# A nanobody against Brevibacillus ribonuclease P protein

The starting design was a 120-residue nanobody (VHH) set against a helix and neighboring strands of the Brevibacillus ribonuclease P protein component. All structures were modeled, and the effects on binding are computed estimates, untested by experiment.

Target sequence: MHRSHRLKKNEQFQAVFQRGSSAANKQFVLYSAKQEGQAAFRAGISVSKKIGNAVVRNRVKRLIREAVARMESDIPVGLDLVIIARPGVEAMTLEAIEQSLLHVMKRAKVIKQAPVHNGKRDGKRG

Starting nanobody: QVQLQESGGGLVQAGGSLRLSCAASGSSGIILSMGWYRQAPGKQRELVAAIYIIGILQYANSVKGRFTISRDNAANTVYLQMNSLKPEDTAVYYCNVKLVSVDRPAQHYWGQGTQVTVSS

In silico complex, binder last:
């Protein structure tokens, strides 16, 4: 995830928590809030100390950033997101993290995946 | 269901202090926020202070510098330290917890309220 897509300021996080909608799955809590404008999306990533030490948390953050970068073109402009990792995420591969993020993004109505494709292999879980 | 047990209200002189506490038990969801709202007679309920899931704090402008919110994560308990109390702080104070789960959308849960009265 490129630096230009990152939430950085406490005020931005506060606004998302105050105004935003939230959704959850087993691995993530996702907040989403509309920006005042239509700039590219921004995302903040939080990995709690319950998940592991600094080395583990930094690895998890790096994997989440990479997963978000892979779905970047599917995320609408004008959104601020906060992605909160839940315990258990530290044992996941990049591909599993990407699938879980896609799932929670759809639940939050952040990603408008059209059902016309039969290529929803990563969006399905069985 | 989540149960909220509030304590610490009462009568205090202007300039005094009180400490509110609220313990959350029985939750089966993810706690998104814990905090305090207040409602004076004839007024709308207003946010006083909140702690969000990642530790971000929020305060109403009228209480900044006088009130401090804190949380004991092990006990799922939130505290509000209220210093330099003013008569306009007189209200019923409500504990609030916001929860979400994989099966249910985010919802607010409320305590029964505790009266805080600040005499001049």
């Amino acid at each position: 995830m490129h630096r230009s897509h990152r939430l950085k300021k406490n005020e931005q996080f506060q606004a998302v928590f105050q105004r935003g909608s939230s959704a959850a799955n087993k691995q993530f809590v996702l907040y989403s809030a509309k920006q005042e404008g239509q700039a590219a999306f921004r995302a903040g990533i939080s990995v709690s100390k319950k998940i592991g030490n600094a080395v583990v948390r930094n690895r998890v953050k790096r994997l989440i950033r990479e997963a978000v970068a892979r779905m970047e073109s599917d995320i609408p402009v004008g959104l601020d997101l906060v992605i909160i990792a839940r315990p258990g995420v530290e044992a996941m591969t990049l591909e599993a993290i990407e699938q879980s993020l896609l799932h929670v993004m759809k639940r939050a109505k952040v990603i408008k995946q059209a059902p016309v494709h039969n290529g929803k292999r990563d969006g399905k879980r069985g | 269901q989540v149960q909220l047990q509030e304590s610490g209200g009462g009568l205090v002189q202007a300039g005094g202090s009180l400490r509110l506490s609220c313990a959350a038990s029985g939750s089966s969801g993810i706690i998104l926020s814990m905090g305090w709202y207040r409602q004076a007679p004839g007024k709308q309920r207003e946010l006083v202070a909140a702690i969000y899931i990642i530790g971000i704090l929020q305060y109403a402008n009228s209480v900044k510098g006088r009130f401090t919110i804190s949380r004991d994560n092990a006990a799922n308990t939130v505290y509000l330290q209220m210093n330099s109390l003013k008569p306009e702080d007189t209200a019923v104070y409500y504990c609030n917890v916001k929860l979400v789960s994989v099966d249910r959308p985010a919802q607010h849960y409320w305590g029964q309220g505790t009266q805080v009265t600040v005499s001049s």

Numbering is sequential along each chain and follows no antibody scheme. In the binder's CDR2 loop, Tyr52, Ile53, Ile54 and Ile56 clustered around target Phe17, while the Leu57 backbone and Gln58 hydrogen-bonded to target Gln14 and Gln18, respectively. In CDR1, Ile30 lay against target Val29 and Arg86, and Leu32 against target Tyr31. CDR3 reached target Ala24, Asn25 and Arg107.

## Round 1: S28T, V100I and A106D

Binder Ser28, which had no steady target contact, became threonine. Val100, resting on target Ala24, became isoleucine, and Ala106, grazing target Ser22, became aspartate. Once these replacements were introduced, the predicted interaction strengthened, and this design became the current lead.

Ile100 spread across target Ser22, Ala23 and Ala24, and Asp106 hydrogen-bonded to the side chain and backbone of that serine. Thr28 remained unengaged. Fuller coverage of the strand probably helped, though the replacements were not separated.

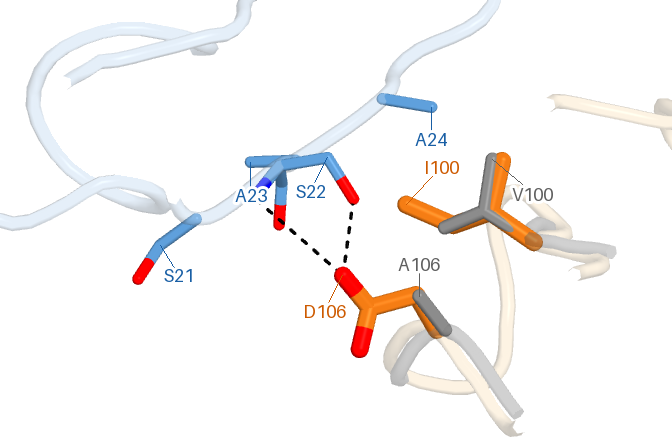
V100I and A106D beside target Ser21 to Ala24, with old side chains gray, new ones orange and target residues blue. These views use one predicted model apiece and draw its polar contacts as dashes; some don't hold up in repeat predictions, and the text doesn't count them.

## Round 2: D106A

Binder Asp106, hydrogen-bonded to target Ser22, returned to alanine. As a result, predicted affinity was neither appreciably gained nor lost, and the current lead kept aspartate.

Ala106 only brushed the serine. The hydrogen bonds apparently added little, perhaps because water serves equally well, leaving V100I the likeliest source of the earlier gain.

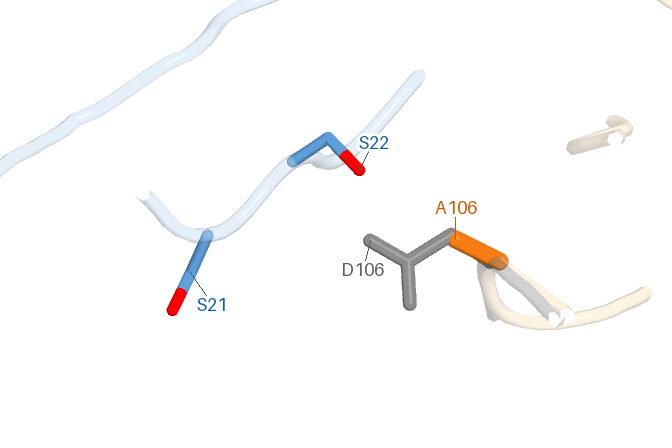
D106A beside target Ser21 and Ser22.

## Round 3: I53Y

Tyrosine replaced binder Ile53, which sat against target Phe17 and Ile84. This pushed modeled binding sharply downward, and isoleucine stayed.

Tyr53 retained target Ile84 but lost Phe17. Binder Ile30 left target Val29, and binder Gln58 took over from Ile56 against target Gln14. The large, polar-tipped ring probably fitted this hydrophobic patch poorly.

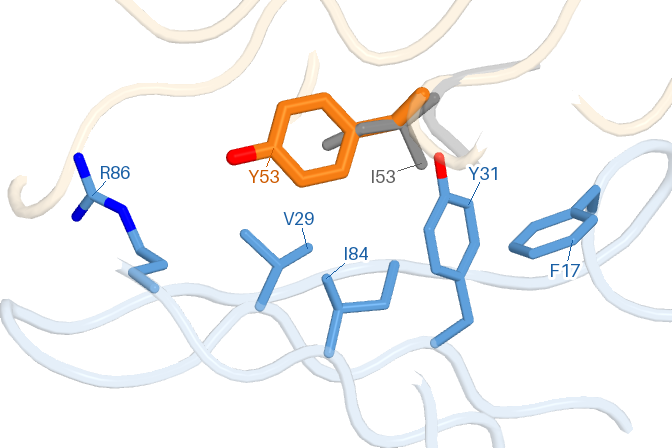
I53Y among target Phe17, Val29, Tyr31, Ile84 and Arg86.

## Round 4: L99V

Binder Leu99, a CDR3 residue without steady target contact, was shortened to valine. With L99V in place, the computed interaction strengthened, and the variant became the current lead.

Val99 made no steady contact either, but binder Asp103 gained a backbone-to-backbone hydrogen bond with target Ala24, plus packing and a salt bridge with target Arg107. Binder Val102 gave up its backbone bond to that arginine. Valine favors extended backbones, so it may have settled the loop alongside the target strand.

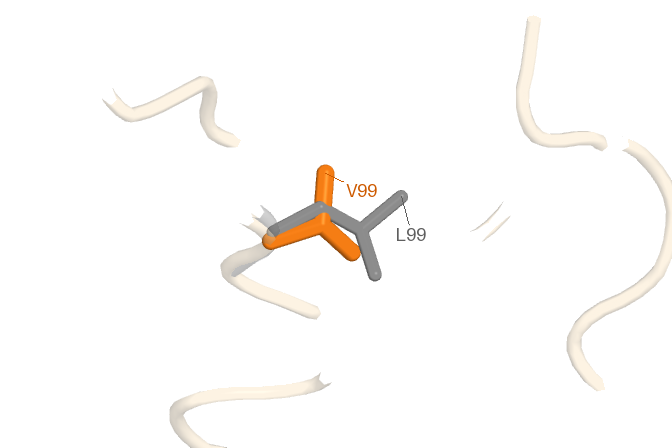
L99V, with no target residue near enough to draw.

## Round 5: Q58S and K98R

Serine replaced binder Gln58, hydrogen-bonded to target Gln18, and arginine replaced Lys98, which skimmed target Gly20, Ser22 and Tyr31. As a result, much predicted affinity was lost, and the current lead stood.

Ser58 kept the hydrogen bond and Arg98 touched the target only lightly, but binder Asp103 lost its backbone bond to target Ala24 and its packing and salt bridge with Arg107. The bulkier arginine may have disturbed CDR3, although the pair left this unproven.

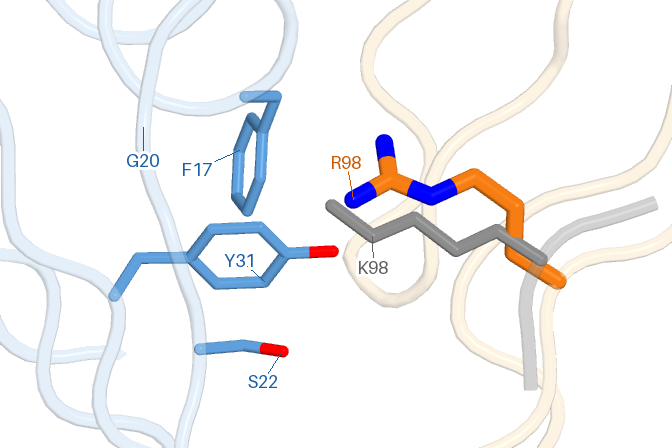
K98R near target Phe17, Gly20, Ser22 and Tyr31.

## Round 6: Y52L, Q58L and S101Y

Leucines replaced binder Tyr52, on target Phe17, and Gln58, bonded to target Gln18. Binder Ser101, just reaching target Ala24, became tyrosine. Together they drove expected binding far downward and were dropped.

The binder could not be placed confidently, so no contacts could explain the result.

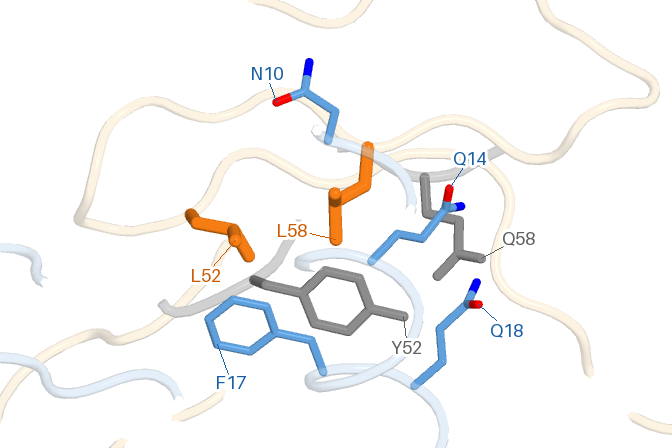
Q58L and Y52L with target Asn10, Gln14, Phe17 and Gln18.

## Round 7: Y52M, Q58F and I100R

Binder Tyr52 and Gln58, the partners of target Phe17 and Gln18, became methionine and phenylalanine. Binder Ile100, lying along target Ser22 to Ala24, became arginine. Once these were introduced, the predicted interaction weakened greatly, and none was kept.

The model gave no reliable binding arrangement. Losing the ring at 52 or charging a packing position could each have contributed.

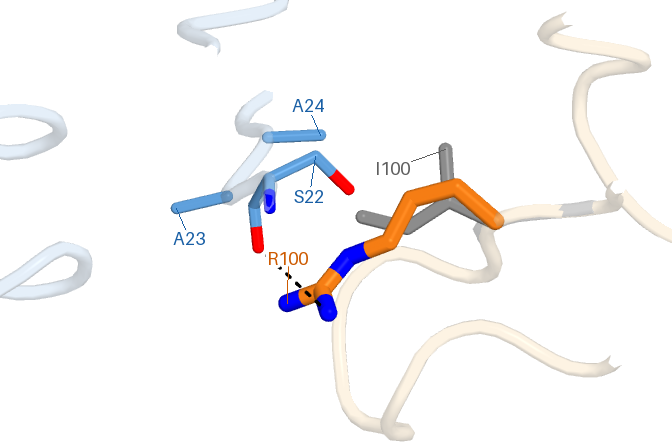
I100R with target Ser22, Ala23 and Ala24.

## Round 8: L32R

Arginine replaced binder Leu32, which leaned on target Tyr31. The result was a large loss of computed affinity, so leucine remained.

Arg32 still met target Tyr31 and added hydrogen bonds to the target backbone at Phe17 and Gly20. However, binder Ile100 left target Ala23 and Ala24, and binder Asp103 lost its backbone bond to the latter. The long, charged side chain seemingly made its bonds at CDR3's expense.

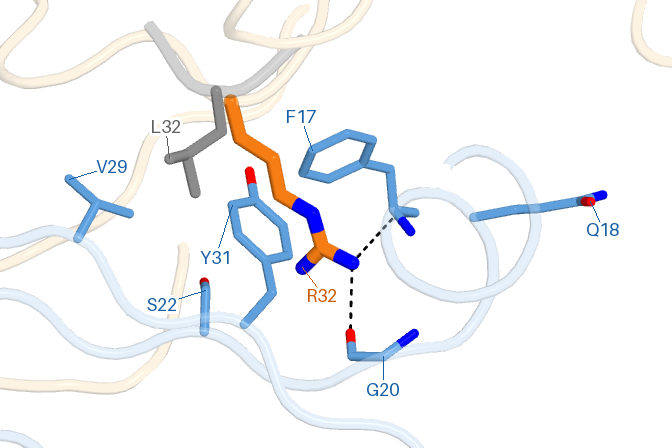
L32R among target Phe17, Gln18, Gly20, Ser22, Val29 and Tyr31.

## Round 9: Y52W, I53F and D106E

Three binder residues grew: Tyr52 on target Phe17, Ile53 on target Phe17 and Ile84, and Asp106, bonded to target Ser22. Overall, this pushed modeled binding steeply downward, leaving the current lead unchanged.

Trp52 and Glu106 both reached target Tyr31, but Phe53 lost target Phe17, as Tyr53 had. The bonds from binder Gln58 to target Gln18 and binder Asp103 to target Ala24 also disappeared. Crowding by the larger rings was a plausible cause.

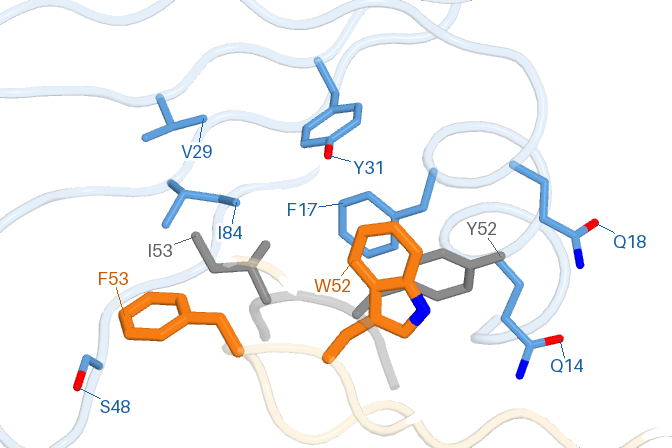
I53F and Y52W amid target residues including Phe17, Val29, Tyr31 and Ile84.

## Round 10: Y52W and I54M

Tryptophan replaced binder Tyr52, on target Phe17, and methionine replaced Ile54, nestled among target Phe13, Phe17, Ser46 and Ile84. With both introduced, the predicted interaction weakened severely, and neither was retained.

The binder shifted. Trp52 lay against target Phe17 and Gln18, while Met54 gained target Ile45 but lost Phe17 and Ile84. Flexible methionine may have filled the site less snugly, though tryptophan could also have forced the move.

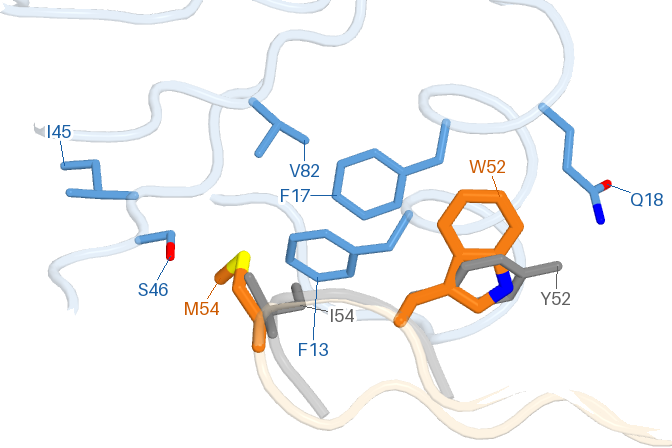
I54M and Y52W near target Phe13, Phe17, Gln18, Ile45 and Ser46, with the old binder laid onto the new pose.

## Round 11: Y52L and D103G

Binder Tyr52, on target Phe17, became leucine, and Asp103, bonded to target Ala24 and Arg107, became glycine. As a result, predicted affinity fell a long way, and the current lead held.

Leu52 still met target Phe17, but binder Ile53 no longer did, and binder Gln58 lost its bond to target Gln18. Gly103 scarcely reached its former partners. A looser CDR2 cluster, a floppier CDR3 or both could account for this.

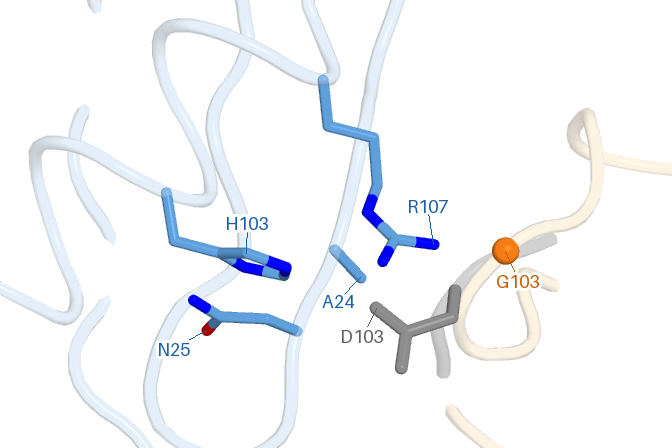
D103G beside target Ala24, Asn25, His103 and Arg107.

## Round 12: I54L, L57N and K98R

Leucine replaced binder Ile54 among target Phe13, Phe17, Ser46 and Ile84. Binder Leu57, backbone-bonded to target Gln14, became asparagine, and Lys98, skimming target Gly20, Ser22 and Tyr31, became arginine. The combination sent computed binding far downward and was discarded.

Asn57 preserved the backbone bond, but Leu54 lost target Phe17 and Ile84, suggesting that shape mattered beyond hydrophobicity. As in the earlier Arg98 design, binder Asp103 lost its bond to target Ala24.

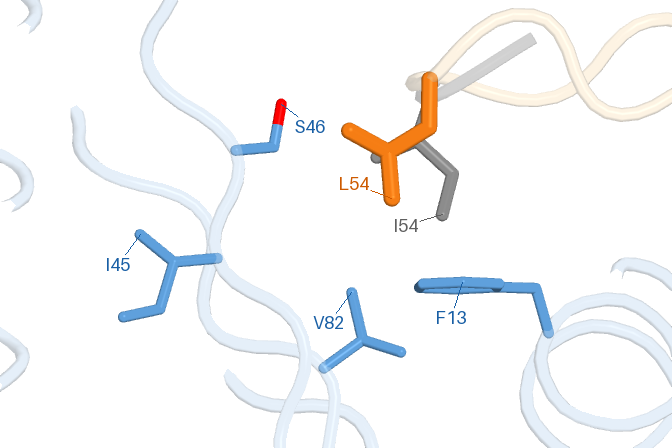
I54L near target Phe13, Ile45, Ser46 and Val82, with the old binder laid onto the new pose.

## Round 13: L32V, I53F and D103N

These replacements altered binder Leu32 on target Tyr31, Ile53 on target Phe17 and Ile84, and Asp103 at target Ala24 and Arg107. Once they were made, the expected interaction weakened drastically, and none carried forward.

The binder's placement was too uncertain to read contacts. A ring at 53 was again suspect, but all three loops had changed.

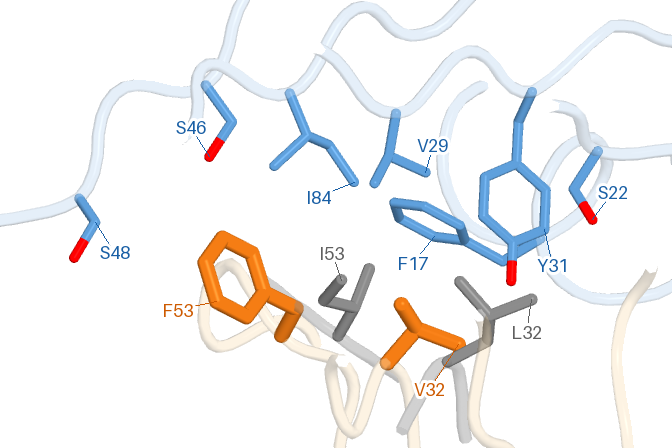
I53F and L32V with target residues including Phe17, Val29, Tyr31 and Ile84.

## Round 14: Q58S and R104G

Binder Gln58, bonded to target Gln18, became serine, and Arg104, grazing target Arg107, became glycine. As a result, predicted affinity was gained, and this design became the current lead.

Both new residues touched the target only faintly. Binder Ile53 left target Ile84, and binder Asp103 lost its packing and salt bridge with target Arg107 while keeping its backbone bonds. These contacts did not explain the gain, though removing a positive charge near that arginine may have eased repulsion. Tolerance of Ser58 here made K98R the likelier cause in round 5.

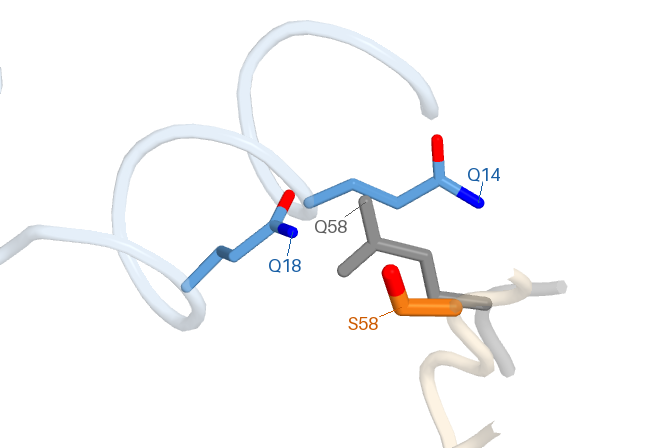
Q58S beside target Gln14 and Gln18.

## Round 15: D103W

Tryptophan replaced binder Asp103, whose backbone bonded to target Ala24 and Arg107. This pushed modeled binding downward, and aspartate stayed.

Trp103 lost both bonds and merely brushed target Arg107, while binder Val102 came off target Lys26. The bulky ring probably kept the loop from lying close.

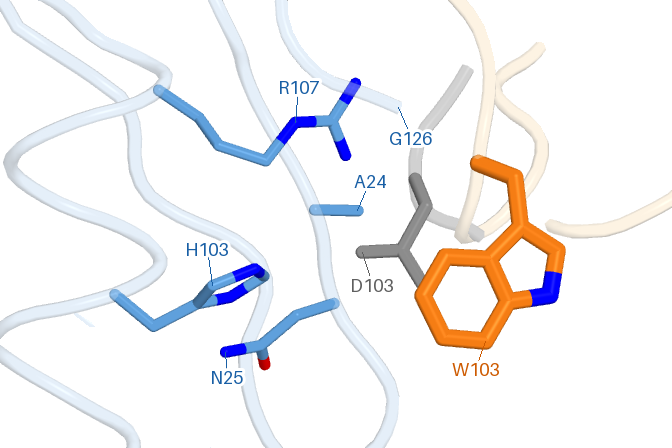
D103W near target Ala24, Asn25, His103, Arg107 and Gly126.

## The final design and what the target favors

The best design came from round 14 and carried S28T, Q58S, L99V, V100I, R104G and A106D. It was predicted to bind far better than the start, with a confidently modeled interface.

Final nanobody: QVQLQESGGGLVQAGGSLRLSCAASGSTGIILSMGWYRQAPGKQRELVAAIYIIGILSYANSVKGRFTISRDNAANTVYLQMNSLKPEDTAVYYCNVKVISVDGPDQHYWGQGTQVTVSS

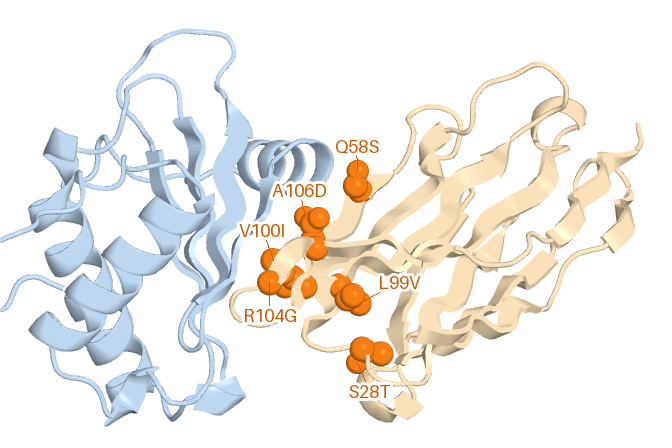
The final complex, with the target pale blue, the binder pale orange and side chains that differ from the start as orange spheres.

The predictions favored a close-fitting hydrophobic CDR2 around target Phe13 and Phe17, with tyrosine at binder position 52 and isoleucine at 53, 54 and 56, flanked by binder Ile30 and Leu32 on target Val29 and Tyr31. Positions 30 and 56 were never varied, and 52 and 54 only in combinations.

In CDR3, they favored valine at 99, apparently shaping the loop, isoleucine at 100 along target Ser22 to Ala24, and aspartate at 103 with its backbone paired to target Ala24. That pairing tracked predicted binding better than the salt bridge to target Arg107. Small residues at binder positions 58 and 104 were favored together, while 106 accepted alanine or aspartate.

The clearest binder replacements to avoid were tyrosine at 53, arginine at 32 and tryptophan at 103, each unfavorable alone. Phenylalanine at 53 and arginine at 98 were suspect from combinations. Extra hydrogen bonds or larger rings did not improve predicted binding when the hydrophobic cluster or the CDR3 backbone pairing gave way.